Mutating a minibinder against an IS110-family transposase

A tyrosine projects from a helix of the target, close to a loop carrying phenylalanine, proline and arginine. This site belongs to an IS116/IS110/IS902 family transposase from unclassified Candidatus Kentron, possibly represented here by a single domain. Every structure and outcome below comes from computer prediction, with nothing measured in the laboratory.

Target sequence: MKVLPQWSSAPVVDSLIALRGIDKISAMVLLGELGDISRFDSPKQLMAYLGLTPSEHGSGKRRRQVAVTLTGNSRARRTLIESAWSYRFPARKTMHLKRKAADASEEAKAIAWTAQRRLCGRSYALMRVGKNSKLACVAIARELVGFVWDIVRQEMPKLAAN

Starting binder: DMKEIFKLAEEIIKEYEGGPVPEEKKEELKKWAKSEAPGLSLDEAIDYFIGLLKKEKDRDKEIFYWLVAQGLIIILEEEEEQ

A model of the two together, with the target as the first chain:
Amino acid sequence: MKVLPQWSSAPVVDSLIALRGIDKISAMVLLGELGDISRFDSPKQLMAYLGLTPSEHGSGKRRRQVAVTLTGNSRARRTLIESAWSYRFPARKTMHLKRKAADASEEAKAIAWTAQRRLCGRSYALMRVGKNSKLACVAIARELVGFVWDIVRQEMPKLAAN
Amino acid sequence: DMKEIFKLAEEIIKEYEGGPVPEEKKEELKKWAKSEAPGLSLDEAIDYFIGLLKKEKDRDKEIFYWLVAQGLIIILEEEEEQ
């Protein structure tokens, strides 16, 4: 999935890094692993491709399928889980994030702020009910995929015929 | 009382989702935060409580520092928007 079409990734990368926990390298890894996002019909299909489903600790049959998935997409999954840890702390518009997102579209900045409010709040809710922090982080990473999806779908048509 | 501040922070967070936070609640939380972190600006106090949160291993204290930090962030954002 490393063969990308001839498209400038700069505007999509510029908008993706509006997301808290996503730096330029992370955005490039995600785009490289996702390729043409139109091949996925939904964020849930993307989550399954990345091996972020709740059933990855399932039966032996499911265990083998998860291992195959992990091999094919582990870099993107690892990147998302690492990024998700930042959402353990309260949502905040810092100068660092504002500078990082200087060239992001207004739509992407709005999506990124929604992501902070939702994911930081959800992380707090999971913490409050006593959820294991690693399991909570995976749950946050799964939702973060949805916001990555939203930004890419918002920005990708600007580069193509749509 | 830590329990009273805990409840105050929860109320600020809930009120923010429904509209502007009442001034008396904002002043009460800021006053308590100033007594706990004297000599710090609001922005610096937020960093102080996030620092405590990062180091905390007790789940109840983690929750407390999270709520306080979030409440102060809401106050800062409302004051900066005015």

The binder has 82 residues, and below, any residue numbered higher belongs to the target and all others to the binder. Each round mutates the parent, meaning the best design so far.

What is the effect of methionine in place of both Glu62 and Ile63, with alanine in place of Glu81? On binder helix 4, Glu62 lies against Met127, Ile63 meets Tyr124 and Arg128, and Glu81 has no lasting contact. Predicted affinity increases, and this becomes the parent. Both methionines touch Met127, Met63 keeps the isoleucine's partners, and Ala81 stays clear. Flexible nonpolar chains probably suit this patch, though no single mutation can be credited.

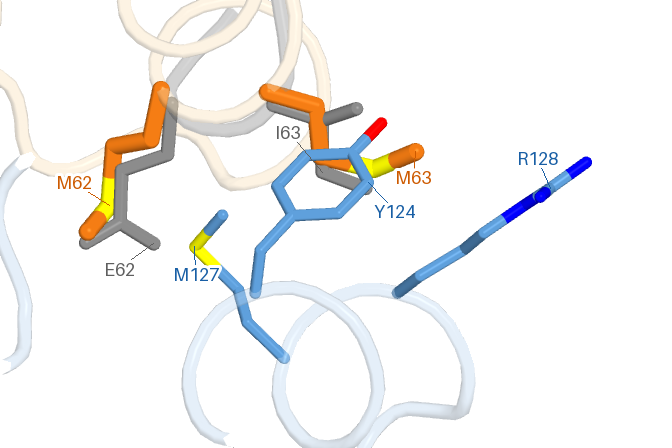
Methionine at binder positions 62 and 63 beside target Tyr124, Met127 and Arg128, with old side chains gray, new ones orange and target residues blue. Each close-up shows one of several predicted models, with close polar atoms joined by dashes; the text follows the consensus of the predictions, so the two can differ.

Would leucine in place of Ile50 and glutamine in place of Trp66 be a gain or a loss? Ile50, on helix 3, grazes Arg92. Trp66, on helix 4, hydrogen-bonds to the Arg88 backbone and nestles among Phe89, Pro90, Cys120, Gly121 and Tyr124. A large predicted loss. No reliable complex emerges, plausibly because glutamine cannot fill the indole ring's space, though Leu50 may contribute.

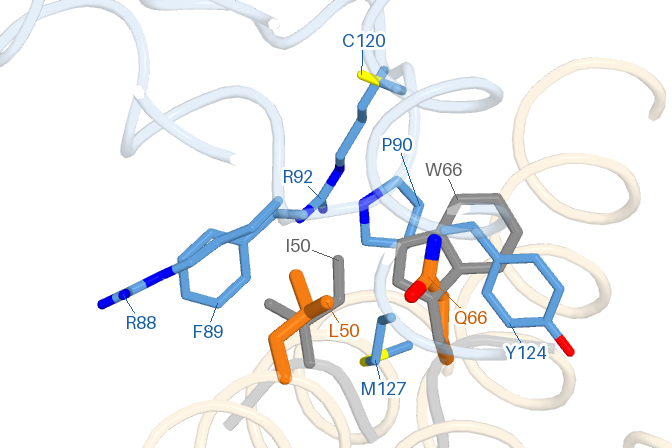
Gln66 and Leu50 near target Arg88, Phe89, Pro90, Arg92 and Tyr124.

Does binding improve with only leucine in place of Trp66, whose ring spans the target's loop and helix? No, predicted binding declines sharply. Leucine still touches Phe89, Pro90 and Tyr124, but loses Cys120, Gly121 and the hydrogen bond. Greasiness alone seems insufficient: the pocket apparently favors a broad ring with a hydrogen-bond donor.

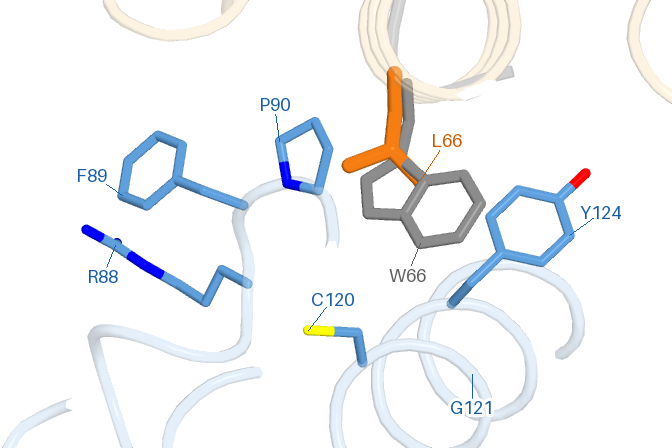
Leu66 with target Arg88, Phe89, Pro90, Cys120, Gly121 and Tyr124.

Is glutamine in place of Arg59, glutamate in place of Met63 and aspartate in place of Ile73 a downgrade? Along helix 4, Arg59 touches Met127 and Gly130, Met63 covers Tyr124, Met127 and Arg128, and Ile73 leans on Arg92. Yes, a large predicted downgrade. Gln59 hydrogen-bonds to the Met127 backbone and Asp73 pairs with Arg92, but neither Gln59 nor Glu63 packs against Met127. The polar gains probably cannot repay the lost nonpolar contact.

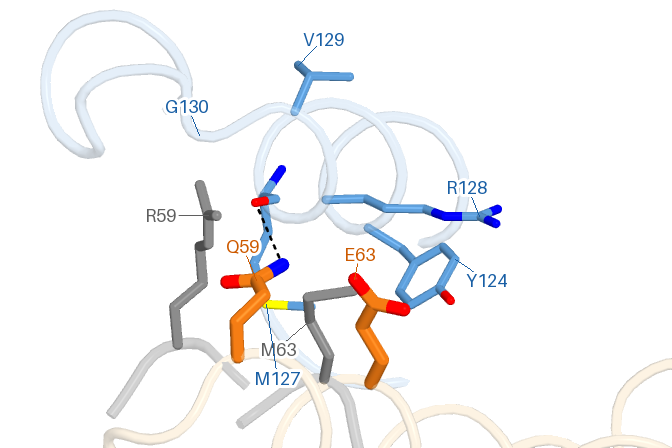
Glu63 and Gln59 near target Tyr124, Met127, Arg128 and Gly130.

How do histidine in place of Trp66 and glutamine in place of Ile73 affect affinity? Trp66 fills its pocket and bonds to Arg88, while Ile73 rests on Arg92. Predicted affinity decreases. His66 keeps the hydrogen bond but misses Cys120 and Gly121, and Gln73 bonds to Arg92 and touches Trp113. The smaller ring may be only a partial substitute, although the two effects cannot be separated.

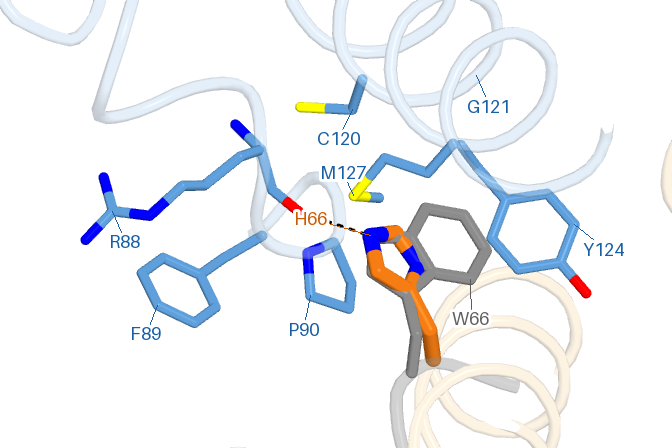
His66 among target Arg88, Phe89, Pro90, Cys120, Gly121 and Tyr124.

Would valine in place of Ile73, a neighbor of Arg92, be a gain or a loss? Neither, by prediction, so the parent stays. Valine preserves the contact, and Glu77 picks up a salt bridge with Lys93. Isoleucine's extra carbon seems dispensable.

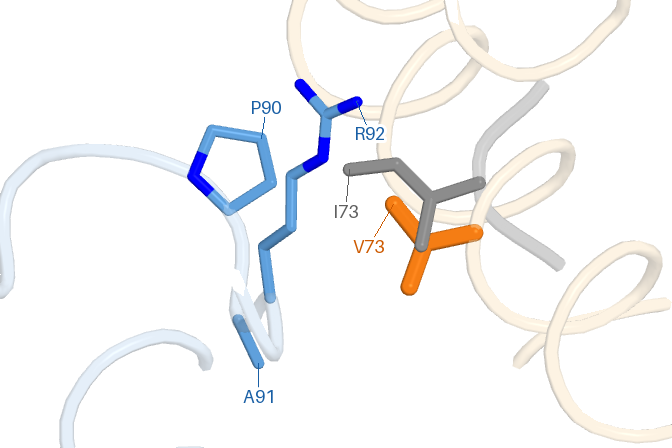
Val73 beside target Pro90, Ala91 and Arg92.

Is binding better with tryptophan in place of Met63, which lies across Tyr124, Met127 and Arg128? No, predicted binding declines. Trp63 keeps those partners and Phe6 reaches Arg128, but Arg59 and Met62 stop packing against Met127. The rigid ring may displace its neighbors where methionine fits between them.

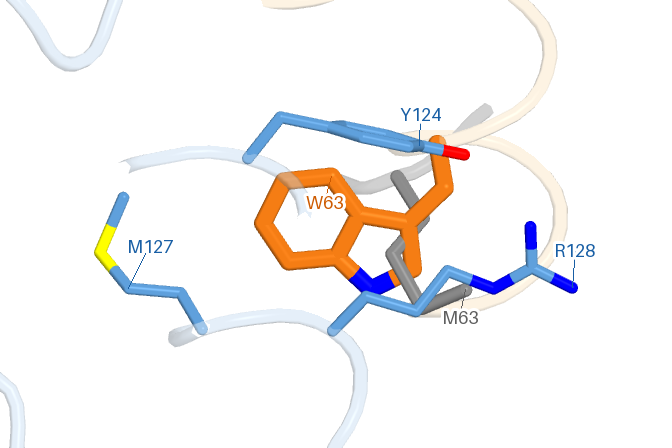
Trp63 against target Tyr124, Met127 and Arg128.

Should tyrosine in place of Arg59, with glutamate in place of Trp66, count as a downgrade? Arg59 touches Met127 and Gly130, and Trp66 occupies the pocket beside Tyr124. Yes, a severe one in the prediction. The binder has no dependable placement. A carboxylate likely suits this largely nonpolar pocket poorly, and the tyrosine's own effect is unknown.

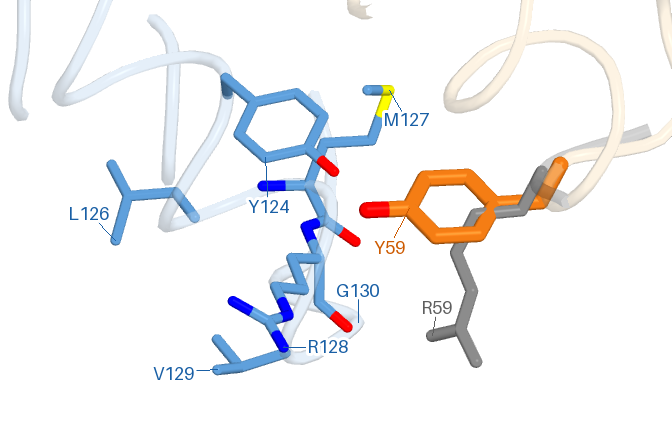
Tyr59, overlaid on the parent's pose, near target Met127, Arg128 and Gly130.

What happens with aspartate in place of both Leu53 and Glu77? Leu53, on helix 3, sits against Phe89, while Glu77, on helix 4, brushes Trp113. Predicted affinity decreases greatly. Asp53 only skims Phe89 and Pro90, and Asp77 holds no contact. A short, charged side chain is probably a poor cover for the phenyl ring, though either mutation could matter.

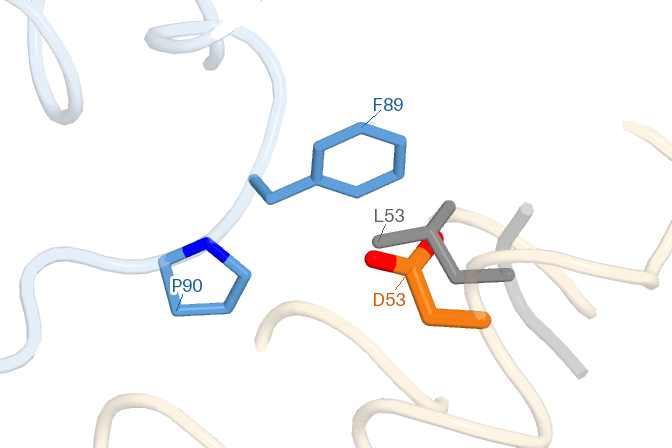
Asp53 beside target Phe89 and Pro90.

Would tryptophan in place of Leu53, histidine in place of Met63 and serine in place of Trp66 be a gain or a loss? Leu53 meets Phe89, Met63 spans Tyr124 to Arg128, and Trp66 sits in the pocket between. A heavy predicted loss. The modelled arrangement is too uncertain to read. Tiny serine presumably leaves the pocket empty, with the other mutations' roles unresolved.

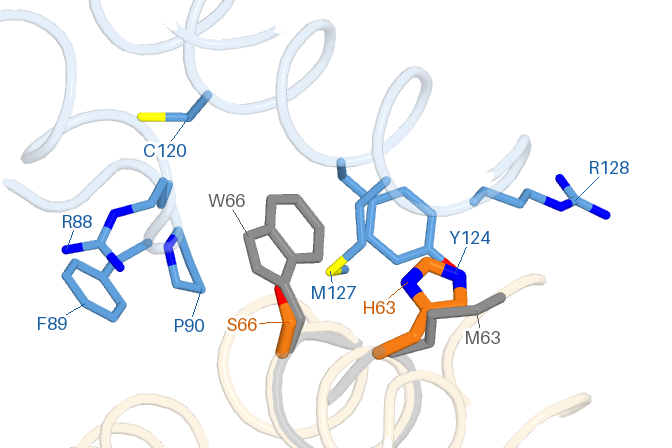
Ser66 and His63, overlaid on the parent's pose, near target Phe89, Pro90, Tyr124 and Met127.

Does binding improve with glutamate in place of Asp47, arginine in place of Trp66 and phenylalanine in place of Gln70? Asp47, on helix 3, forms a salt bridge with Arg92, Trp66 fills the pocket, and Gln70, a turn further along helix 4, touches Pro90. No, predicted binding falls steeply. No trustworthy contacts can be assigned. Arginine is large, but its charge may be unwelcome in the pocket of an already arginine-rich site.

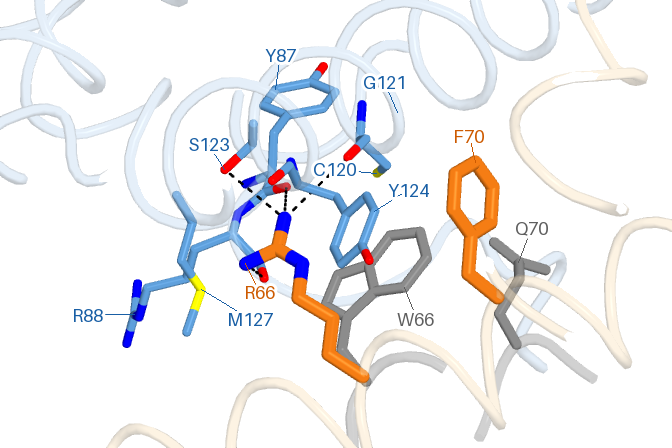
Arg66 and Phe70 near target Arg88, Cys120, Gly121 and Tyr124.

Is phenylalanine in place of Ile46, which leans on Arg92 from helix 3, a downgrade? Yes, a large predicted downgrade. This mutation alone leaves the binder without a credible docking position. The ring may crowd Arg92 or the binder's own helices, but no contacts are available to show which.

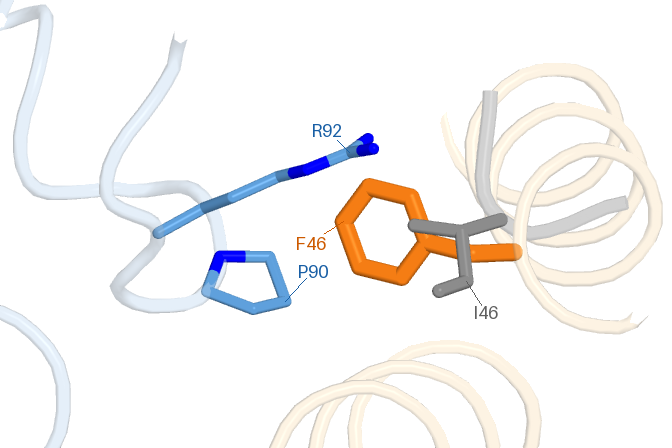
Phe46 near target Pro90 and Arg92.

What is the effect of valine in place of Ile13, a helix 1 residue with no lasting target contact? Predicted affinity increases, and this becomes the parent. Val13 also stays off the target, but Glu17 reaches Arg117 and Glu77 engages Lys93, while Arg59 and Met63 slip off Met127. The contacts do not clearly explain the gain, which may reflect a shift in the binder's internal packing.

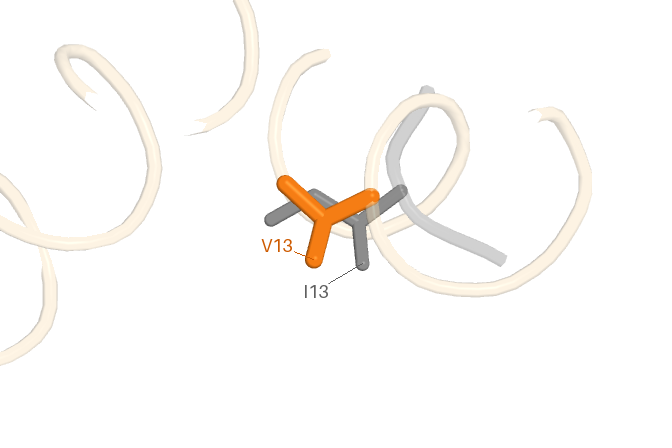
Val13, with no target residue near enough to draw.

Would glutamate in place of both Asp43 and Ile50 be a gain or a loss? On helix 3, Asp43 pairs with Arg92, while Ile50 only brushes Phe89, Pro90 and Arg92. A predicted gain, and both mutations join the parent. Glu43 keeps the salt bridge, and Glu50 adds its own while resting on Pro90. Arg59 and Met63 regain Met127, though Glu17 leaves Arg117. Glutamate plausibly offers carbon to the proline and charge to the arginine, but the credit belongs to the pair.

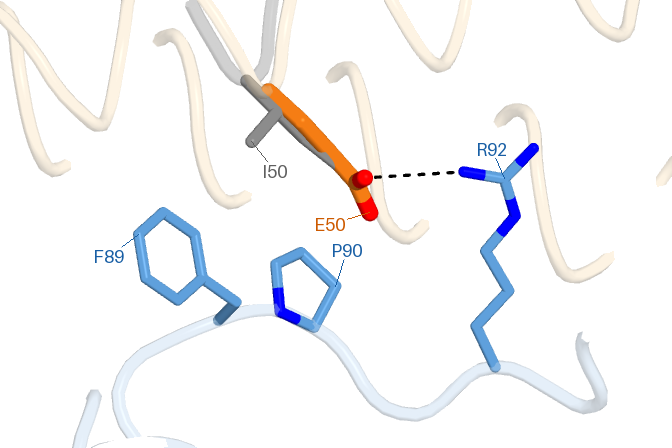
Glu50 with target Phe89, Pro90 and Arg92.

Is binding better with proline in place of Glu43, histidine in place of Gln70 and leucine in place of Glu77? Glu43 pairs with Arg92, Gln70 touches Pro90 and bonds to the Ala91 backbone, and Glu77 lies against Lys93 and bonds to its backbone. No, predicted binding declines sharply. Pro43 has only a backbone hydrogen bond to Arg92, His70 keeps just Pro90, and Leu77 loses touch. Removing these polar links together probably loosens the hold on the loop.

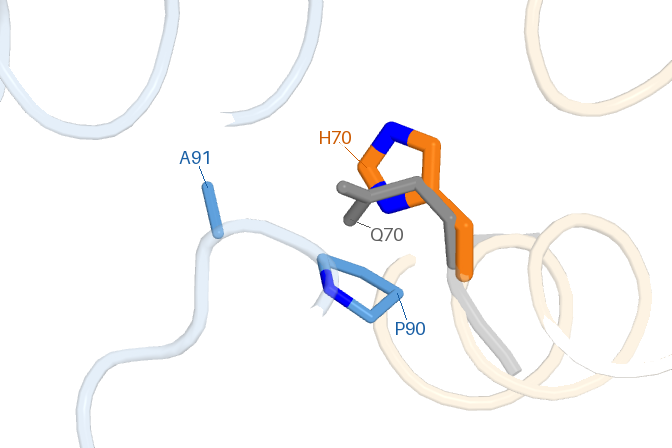
His70 beside target Pro90 and Ala91.

Should phenylalanine in place of Met62, glutamate in place of Leu67 and isoleucine in place of Gln70 count as a downgrade? On helix 4, Met62 touches Met127, Leu67 touches Tyr124, and Gln70 holds Pro90 and Ala91. Yes, a large one by prediction. No convincing complex forms in the model. Charge against the tyrosine ring and isoleucine's inability to hydrogen-bond through its side chain are both plausible causes.

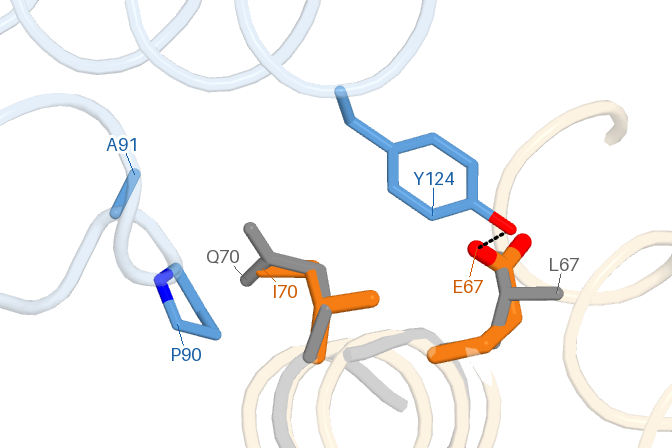
Ile70 and Glu67 near target Pro90, Ala91 and Tyr124.

How do asparagine in place of Ile46 and isoleucine in place of Leu67 affect affinity? Ile46 supports Arg92, and Leu67 rests on Tyr124. Predicted affinity decreases. Asn46 scarcely reaches Arg92, while Ile67 keeps Tyr124, Glu10 hydrogen-bonds to that tyrosine, and Glu17 touches Arg117. Weaker packing at position 46 is the likelier cause, though it is not isolated.

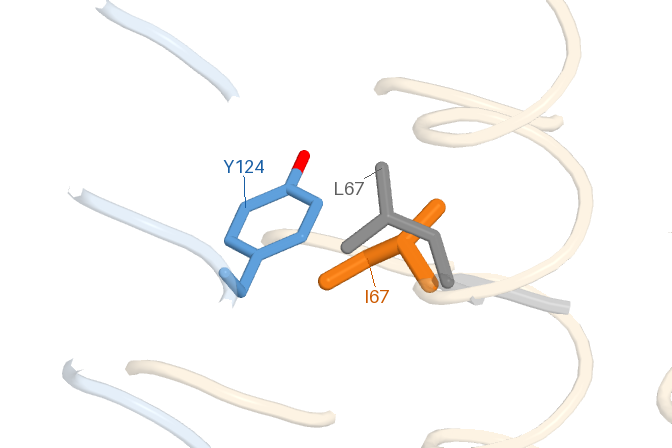
Ile67 against target Tyr124.

The best design overall carries Val13, Glu43, Glu50, Met62, Met63 and Ala81. Its modelled interface is confident, and it is predicted to bind far better than the starting binder.

Final binder: DMKEIFKLAEEIVKEYEGGPVPEEKKEELKKWAKSEAPGLSLEEAIDYFEGLLKKEKDRDKMMFYWLVAQGLIIILEEEEAQ

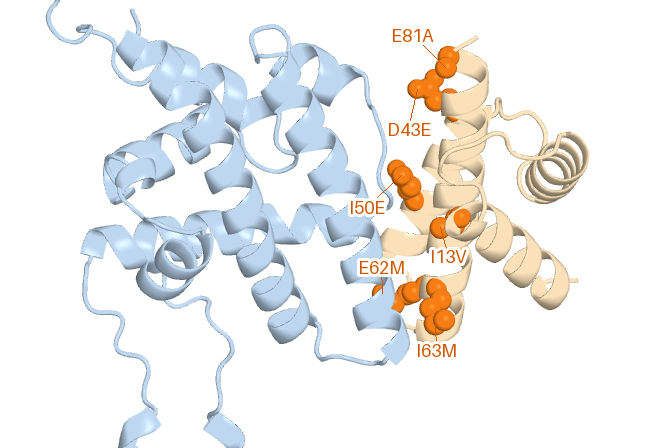
The whole final complex, with the target pale blue, the binder pale orange and side chains that differ from the start as orange spheres.

The predictions favor tryptophan at binder position 66, filling the pocket between the target's Phe89, Pro90 and Tyr124 and bonding to the Arg88 backbone. Every design that replaces it fares worse. Around it they favor nonpolar side chains of moderate size: leucine at 53 for Phe89, leucine at 67 for Tyr124, and methionines at 62 and 63 for Met127, alongside Arg59.

At the target's Arg92, they favor acids at binder positions 43, 47 and 50, with isoleucine at 46 and isoleucine or valine at 73. Gln70 and Glu77 supply hydrogen bonds to the loop backbone, and valine at 13 appears to help indirectly. The predictions argue against bulky rings at 46 and 63 and, less certainly because those mutations come in groups, against acids at 53, 63 and 67 or stripping away the polar links to the loop.